# Nanobody substitutions against the molybdopterin synthase sulfur carrier subunit

The target was the bacterial molybdopterin synthase sulfur carrier subunit.

Target sequence: MVTIHLFGMTKMLAGNQGTLSLSLHDGKRVKDLVSVIDAAYPKIGELLQKKKVLVSVNQEIAHEDLEVKDGDEIALLPPFAGGSEGC

Starting nanobody, numbered sequentially: EVQLVESGGGLVQPGGSLRLSCAASGFTISDDYMHWVRQAPGKGLEWIGRIDTGGSTNYAPSLKSLVTISRDNSKNTLYLQMNSLRAEDTATYYCVRFRLGNGGYAYIHWGQGTTVTVSS

Computed backbone of the complex, before any changes:
Amino acid sequence: MVTIHLFGMTKMLAGNQGTLSLSLHDGKRVKDLVSVIDAAYPKIGELLQKKKVLVSVNQEIAHEDLEVKDGDEIALLPPFAGGSEGC
Amino acid sequence: EVQLVESGGGLVQPGGSLRLSCAASGFTISDDYMHWVRQAPGKGLEWIGRIDTGGSTNYAPSLKSLVTISRDNSKNTLYLQMNSLRAEDTATYYCVRFRLGNGGYAYIHWGQGTTVTVSS
Repeated sequence: MVTIHLFGMTKMLAGNQGTLSLSLHDGKRVKDLVSVIDAAYPKIGELLQKKKVLVSVNQEIAHEDLEVKDGDEIALLPPFAGGSEGC
Repeated sequence: EVQLVESGGGLVQPGGSLRLSCAASGFTISDDYMHWVRQAPGKGLEWIGRIDTGGSTNYAPSLKSLVTISRDNSKNTLYLQMNSLRAEDTATYYCVRFRLGNGGYAYIHWGQGTTVTVSS
């Protein structure tokens, strides 16, 4: 299980949920996580696939081949000018 | 209020070097992870690297030989040094404050960006 923190546009596209909990069975990479998100939330998945939103793993912004482990903290970072945001 | 203001962008020739600055206010940059991210015209976001609270740096593997991130805590300013610039480095460059706090709260701030054009 991984916990995904959502902010801004990604939070709105998830019905204003601030977090998601998702299971990764095999293929424990960021790209596999993106595929799981795309299946459950196609509009968020589209943003990730088009690289309009960044993925962080444990406060490190990640490329698609970075390994994700159980208990990692994931965040989706939409671009925008200025501001702070809580989930 | 928190502000991040990038500067130092402009026109540069291929093979040249450029240093970008990000002046921060409203927080102390050494207390947070600071990142550089770029977006080429018509392309998605590309993470360049970060500097951690302890001063350790990490870079995207494809860029680590070309860039250096540093900071000047007395000026509360983040820097990105870029060398051996190529046309594909043409982009808007953003500095980004990101820290995931307790209880799922996050500090997420983007600057307005500074544009670098690499062209002869």

All structures and binding effects here are model predictions, and none is an experimental finding.

## CDR3 and the neighboring loops

Applied to the starting design, L100Y+H109N favored predicted binding, and this mutant became the template, the best design so far on which further substitutions were made. The start had no reliable pose. Now Tyr100 in CDR3 lay against target Phe7, Ser56, Gln59, Glu73 and Ala75, hydrogen bonding to Ser56 and the target backbone, while binder Asn109 only grazed the target. Tyrosine's ring and hydroxyl plausibly suited this partly polar patch, though the substitutions were not separated.

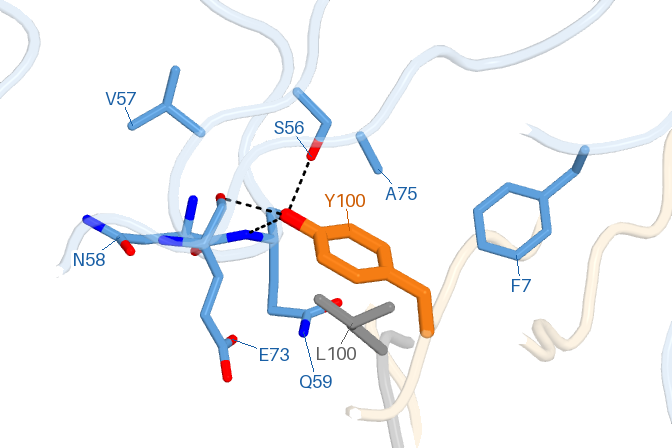
L100Y near target Ser56, Gln59 and Glu73, with the old side chain gray, the new one orange and target residues blue. The close-ups each come from a single predicted structure, whose polar contacts are dashed; the text follows the consensus of the predictions, so the two can differ.

Benchmarked against the template, Y33T+N58Y+Y100H ranked far lower for predicted binding and gave no dependable pose. In the template, Tyr33 had rested on target Gln59, and Asn58 had hydrogen bonded to target Glu60. Both changed along with Tyr100, so the blame could not be assigned.

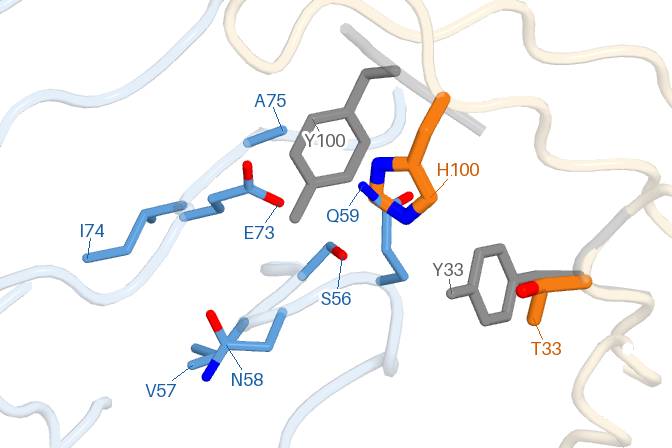
Y100H and Y33T laid onto the template's pose, near target Ser56, Gln59 and Glu73.

The predicted affinity of G101S came out about even with the template, which kept its glycine. Either residue only brushed target His5, leaving the added hydroxyl little to do.

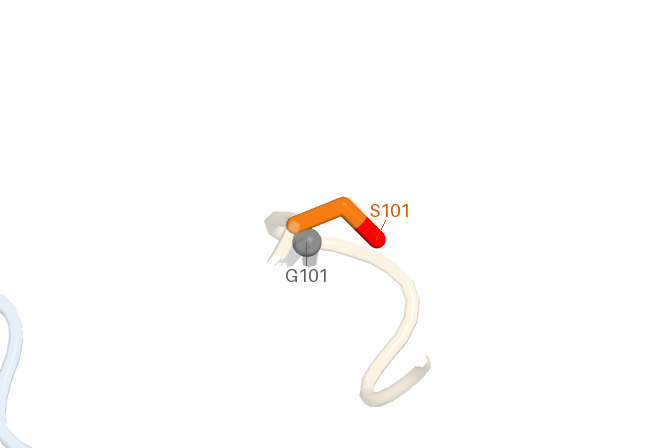
G101S, with no target residue close enough to draw.

With Y33S+F98N+N102R, the binder was predicted to bind far less tightly and could not be placed reliably. Binder Phe98 had sat against target Phe7, Ser56, Ile61 and Leu77, whereas Asn102 was peripheral. A small amide probably suited that largely greasy patch poorly, although losing the Tyr33 ring may also have mattered.

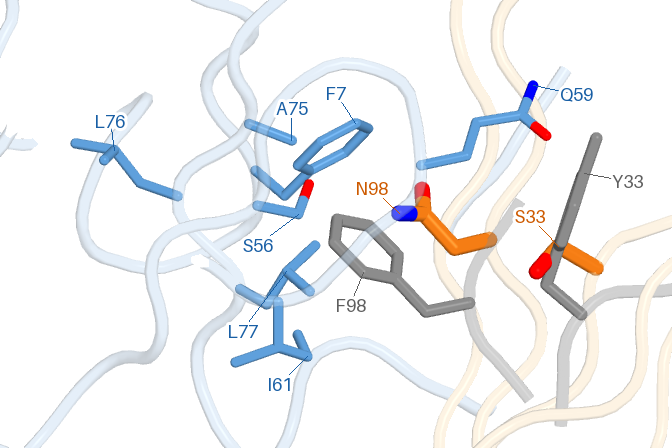
F98N and Y33S near target Phe7, Gln59, Ile61 and Leu77.

Applied to the template, Y105R+I108L was roughly neutral for modelled binding and was not kept. Binder position 105 went from grazing target Phe7 to no stable contact. Leu108 kept target Phe7 and traded Pro78 for Leu77. Contacts gained by framework Leu45 and Trp110 may have offset losses elsewhere.

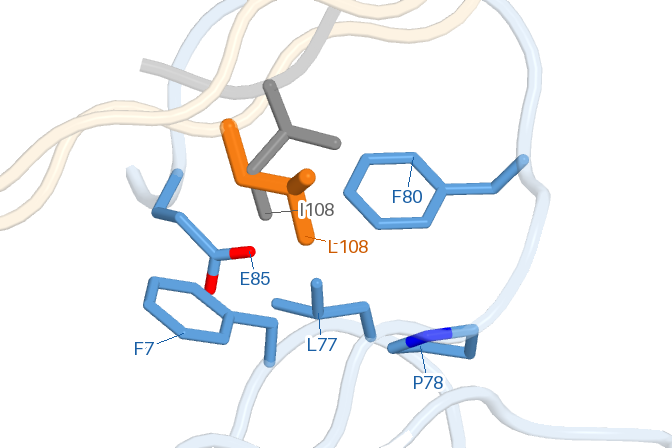
I108L near target Phe7, Leu77 and Pro78.

Y33E+Y100F+N109S ranked far below the template for predicted binding, with no trustworthy pose. Phe100 lacked the hydroxyl that tyrosine used for hydrogen bonding, and Glu33 put a charge where a ring had met target Gln59. Either could have hurt, while binder position 109 had little contact to lose.

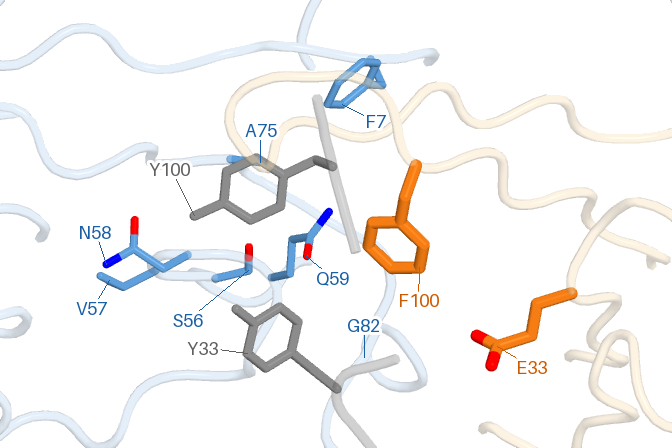
Y100F and Y33E near target Ser56, Asn58 and Gln59.

## CDR2 and target Glu60

The computed affinity of R50L+F98P+R99L came out far behind the template, and the pose was uncertain. Leucine could not replace the salt bridge from binder Arg50 to target Glu60. Proline also removed the Phe98 ring and may have distorted CDR3, whereas Arg99 had only skimmed target Gln59.

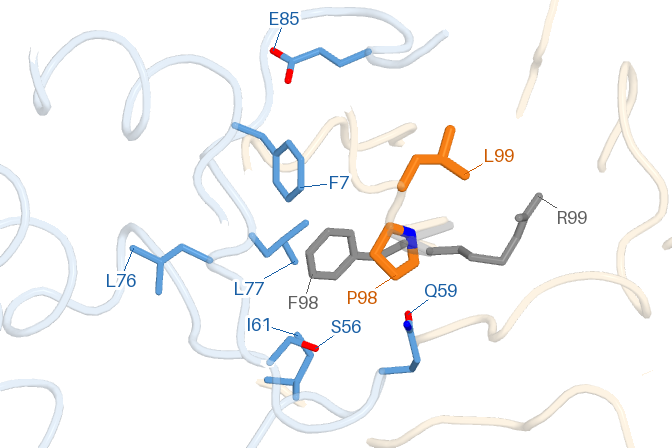
F98P and R99L laid onto the template's pose, near target Gln59, Ile61 and Leu77.

With R50Y+R99H+Y107V, the binder was expected to bind far less tightly, again without a settled pose. This mutant kept Phe98 but removed the charge facing target Glu60, which suggested that the salt bridge mattered. However, it also replaced binder Tyr107, which had leaned on target Cys87.

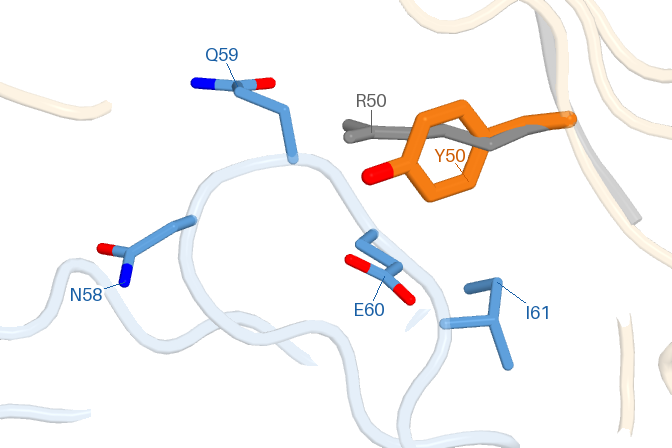
R50Y laid onto the template's pose, near target Gln59, Glu60 and Ile61.

## CDR3 along the target's strands

Applied to the template, I108V favored predicted binding and was carried forward. Val108 met target Phe7 and Leu77 instead of Phe7 and Pro78. Binder Leu45 gained target Val53 and Pro79, and Phe98 took over from Tyr33 against target Gln59. The smaller side chain may have let the binder settle better, but Leu108 had made similar contacts in a mutant that merely tied, so the contacts explained this only partly.

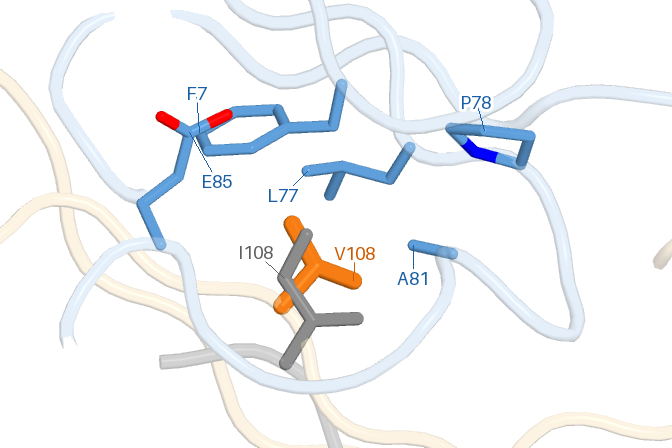
I108V near target Phe7, Leu77 and Pro78.

Benchmarked against this new template, F98L ranked far lower for predicted binding and lacked a reliable pose. Phe98 had spanned target Ser56, Gln59, Ile61 and Leu77. As a lone substitution, it implied that hydrophobicity was not enough and that the broad, flat ring mattered.

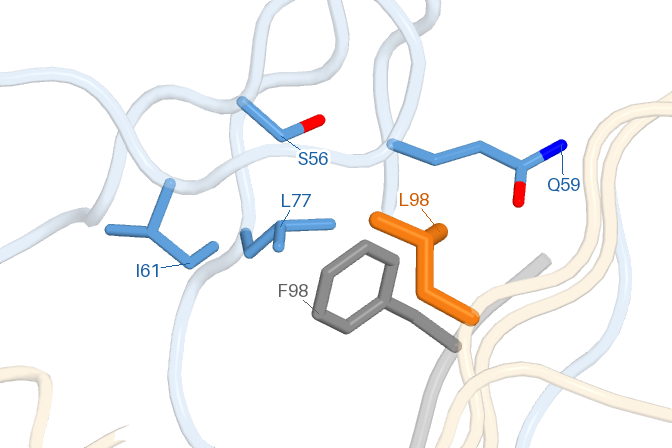
F98L near target Ser56, Gln59, Ile61 and Leu77.

The modelled affinity of Y100I+V108I+N109H came out far behind the template. Ile100 still touched the target and kept the main-chain hydrogen bond to its Gln59, but the bonds to target Ser56 were gone. That probably added to the cost of undoing I108V. Binder position 109 stayed marginal.

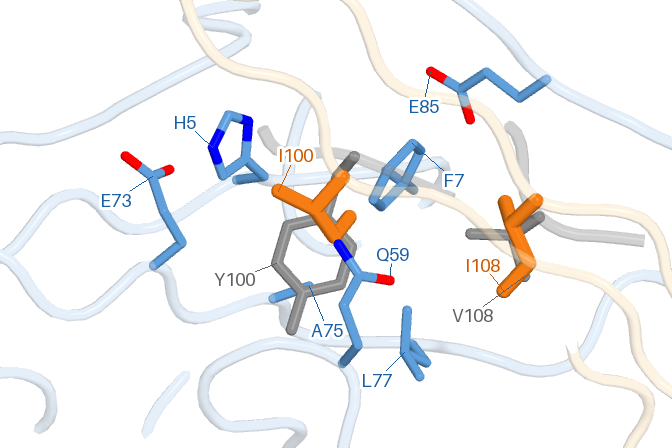
Y100I and V108I near target His5, Phe7, Gln59 and Leu77.

With N102R+A106S+N109H, the binder was predicted to bind more tightly, and this became the template. Asn102 had barely reached target Glu73, whereas the longer, positive Arg102 formed a salt bridge with it. Ser106 lay on target Phe7 as alanine had, and His109 made no stable contact. The salt bridge was the likeliest cause, though it was not isolated and Arg102 had not rescued the earlier mutant lacking Phe98 and Tyr33.

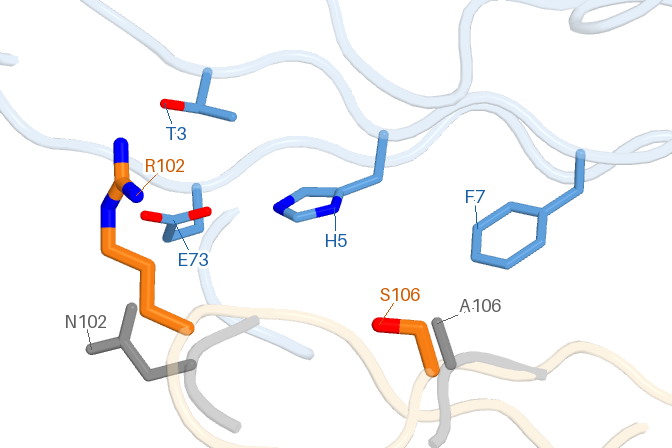
A106S and N102R near target His5, Phe7 and Glu73.

Applied to the template, Y107F was about neutral for predicted binding and was not adopted. Both rings only grazed target Phe7, so the hydroxyl seemed dispensable.

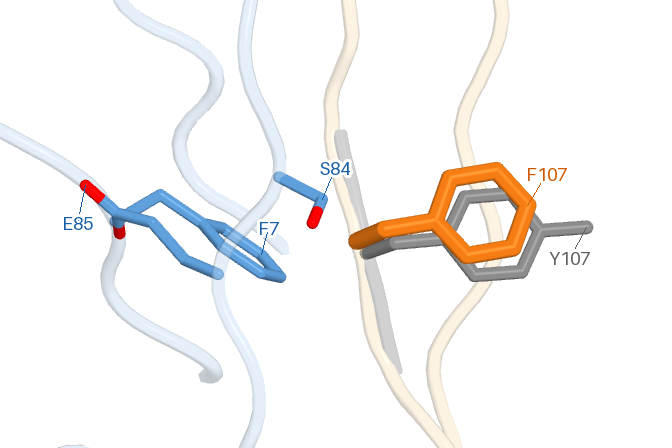
Y107F near target Phe7, Ser84 and Glu85.

Benchmarked against the template, F98L+Y100M ranked lower for computed binding. Leu98 kept target Gln59 and Leu77 but lost Ser56 and Ile61. Met100 packed against the target but, of tyrosine's hydrogen bonds, retained only the one from its own main chain. New contacts from binder Tyr33 and His35 apparently did not make up the difference.

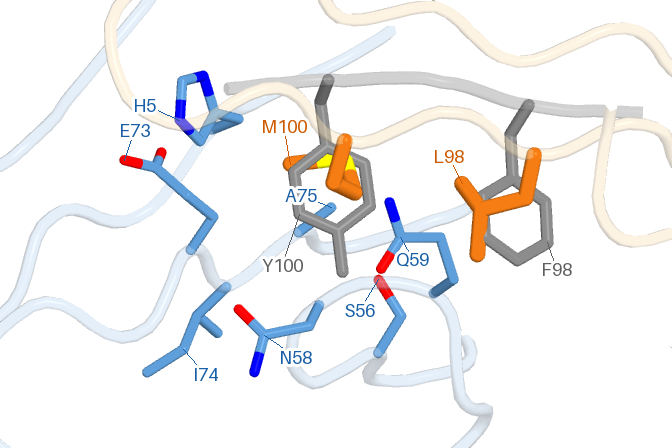
Y100M and F98L near target Ser56, Asn58, Gln59 and Glu73.

The predicted affinity of F98L+Y100N also came out behind the template. Asn100 hydrogen bonded to the backbone of target Asn58 and Glu73, but covered less of the strands and lost Ser56, while Leu98 again missed target Ile61. The contacts did not clearly explain why both double mutants suffered less than F98L alone had on the earlier template.

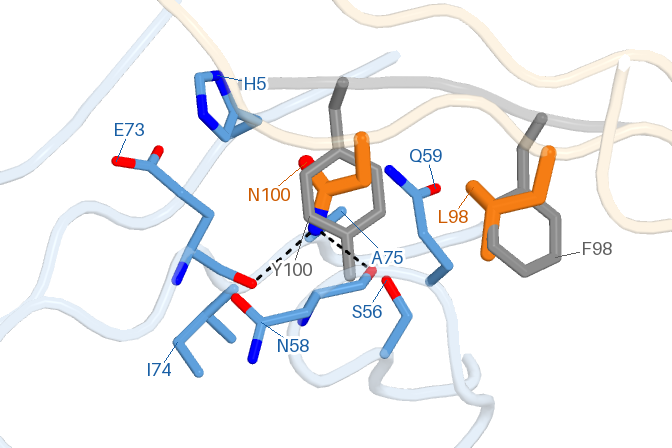
Y100N and F98L near target Ser56, Asn58 and Glu73.

## The rim of the interface

With D31S+D52S, the binder was predicted to bind more tightly, and the mutant became the template. Neither position, in CDR1 and CDR2 respectively, made a stable target contact before or after, so direct contacts offered no explanation. Removing negative charge might have eased longer-range repulsion from acidic target residues such as Glu60.

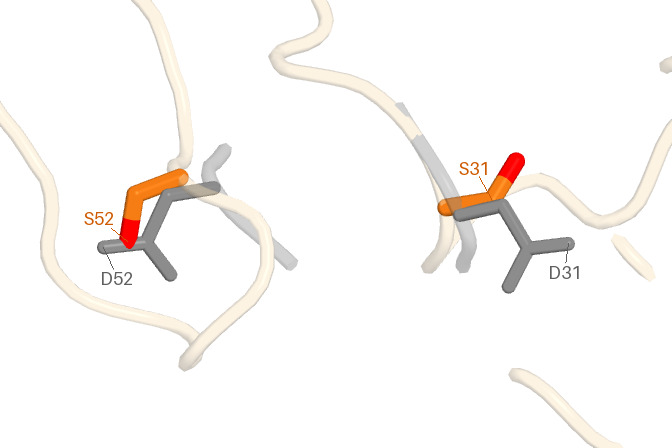
D31S and D52S, with no target residue close enough to draw.

Applied to this template, G101S was again about neutral for predicted binding and was left out. Ser101 only brushed target His5. Binder Arg102 gained a hydrogen bond to target Thr3 while Tyr100 lost one to the backbone of target Ser56, perhaps an even trade.

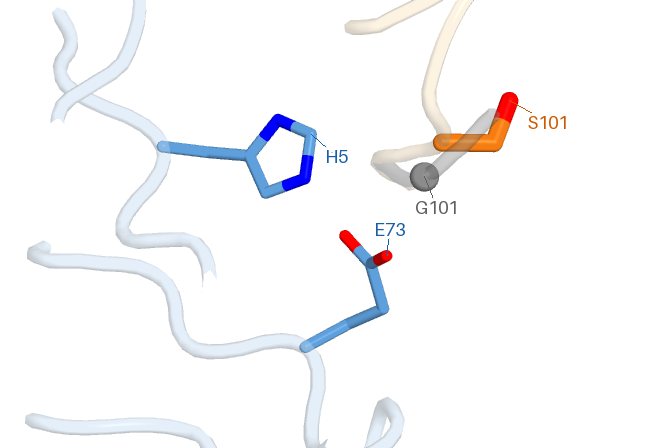
G101S near target His5 and Glu73.

R99K+G101S ranked about equally with the template for modelled binding and was not kept either. Lys99 preserved arginine's charge and its glancing contact with target Phe7 and Gln59, and Ser101 remained on the margin.

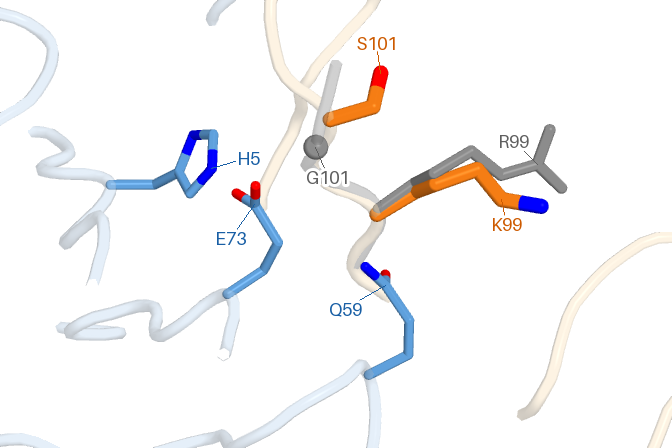
R99K and G101S near target His5, Gln59 and Glu73.

The predicted affinity of S106W+Y107V came out far behind the template. Where serine had touched target Phe7, Trp106 also reached Ala75 and hydrogen bonded to His5. Meanwhile, binder Tyr100 lost its packing against target His5 and Ser56 and its bond to the Ser56 backbone. The bulky indole may have crowded Tyr100 out of place, although Val107, with little contact itself, could also have altered the loop.

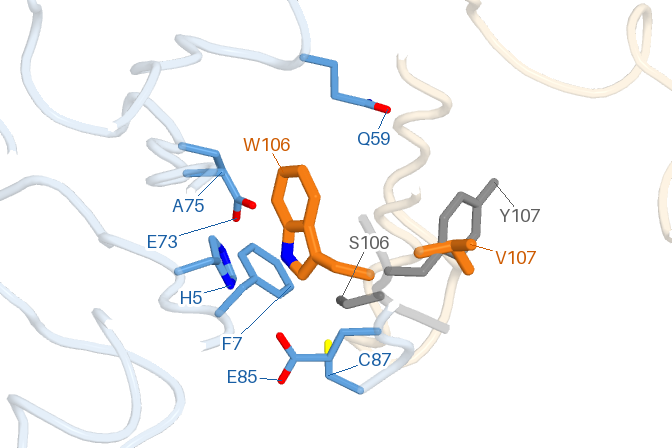
S106W and Y107V near target His5, Phe7, Ala75 and Glu85.

## The whole interface

The best design was the template reached with D31S+D52S. It carried D31S+D52S+L100Y+N102R+A106S+I108V, with position 109 back to histidine. It ranked far above the start for predicted binding, and its interface was modelled with moderate confidence.

Final sequence: EVQLVESGGGLVQPGGSLRLSCAASGFTISSDYMHWVRQAPGKGLEWIGRISTGGSTNYAPSLKSLVTISRDNSKNTLYLQMNSLRAEDTATYYCVRFRYGRGGYSYVHWGQGTTVTVSS

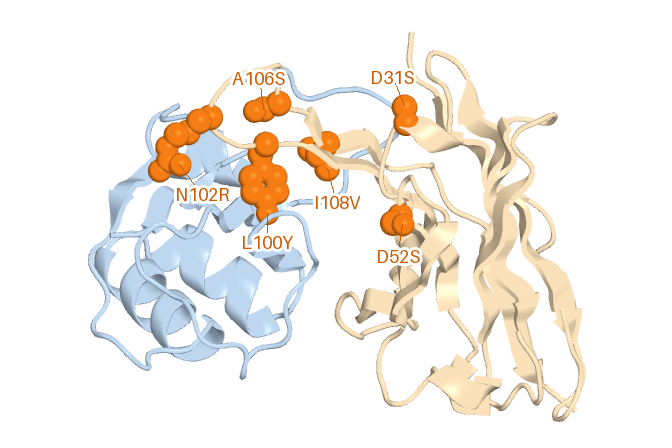
The final complex, with the target pale blue, the binder pale orange and side chains that differ from the start as orange spheres.

The predictions favored two aromatic binder residues on the target's strands: Phe98 over target Ile61 and Leu77, and Tyr100 combining packing with hydrogen bonds around target Ser56 and Gln59. Every mutant replacing either fared worse, though only Phe98 was tested alone. They also favored a compact hydrophobic Val108 against target Phe7 and Leu77. Framework Val37, Leu45, Trp47 and Trp110, never varied, supplied further packing around target Leu54, Ile61 and Pro79.

Less certainly, because the substitutions came in groups, the predictions favored arginine at binder position 50 facing target Glu60, a small residue at 106, and serine over aspartate at 31 and 52. Arg102 also belonged to a favorable mutant, although its salt bridge to target Glu73 was not a stable feature of the final model. Binder positions 99, 101 and 107 tolerated conservative changes without gain. The things to avoid were shrinking Phe98, stripping Tyr100 of its ring or hydroxyl, removing the charge at 50, and adding bulk at 106.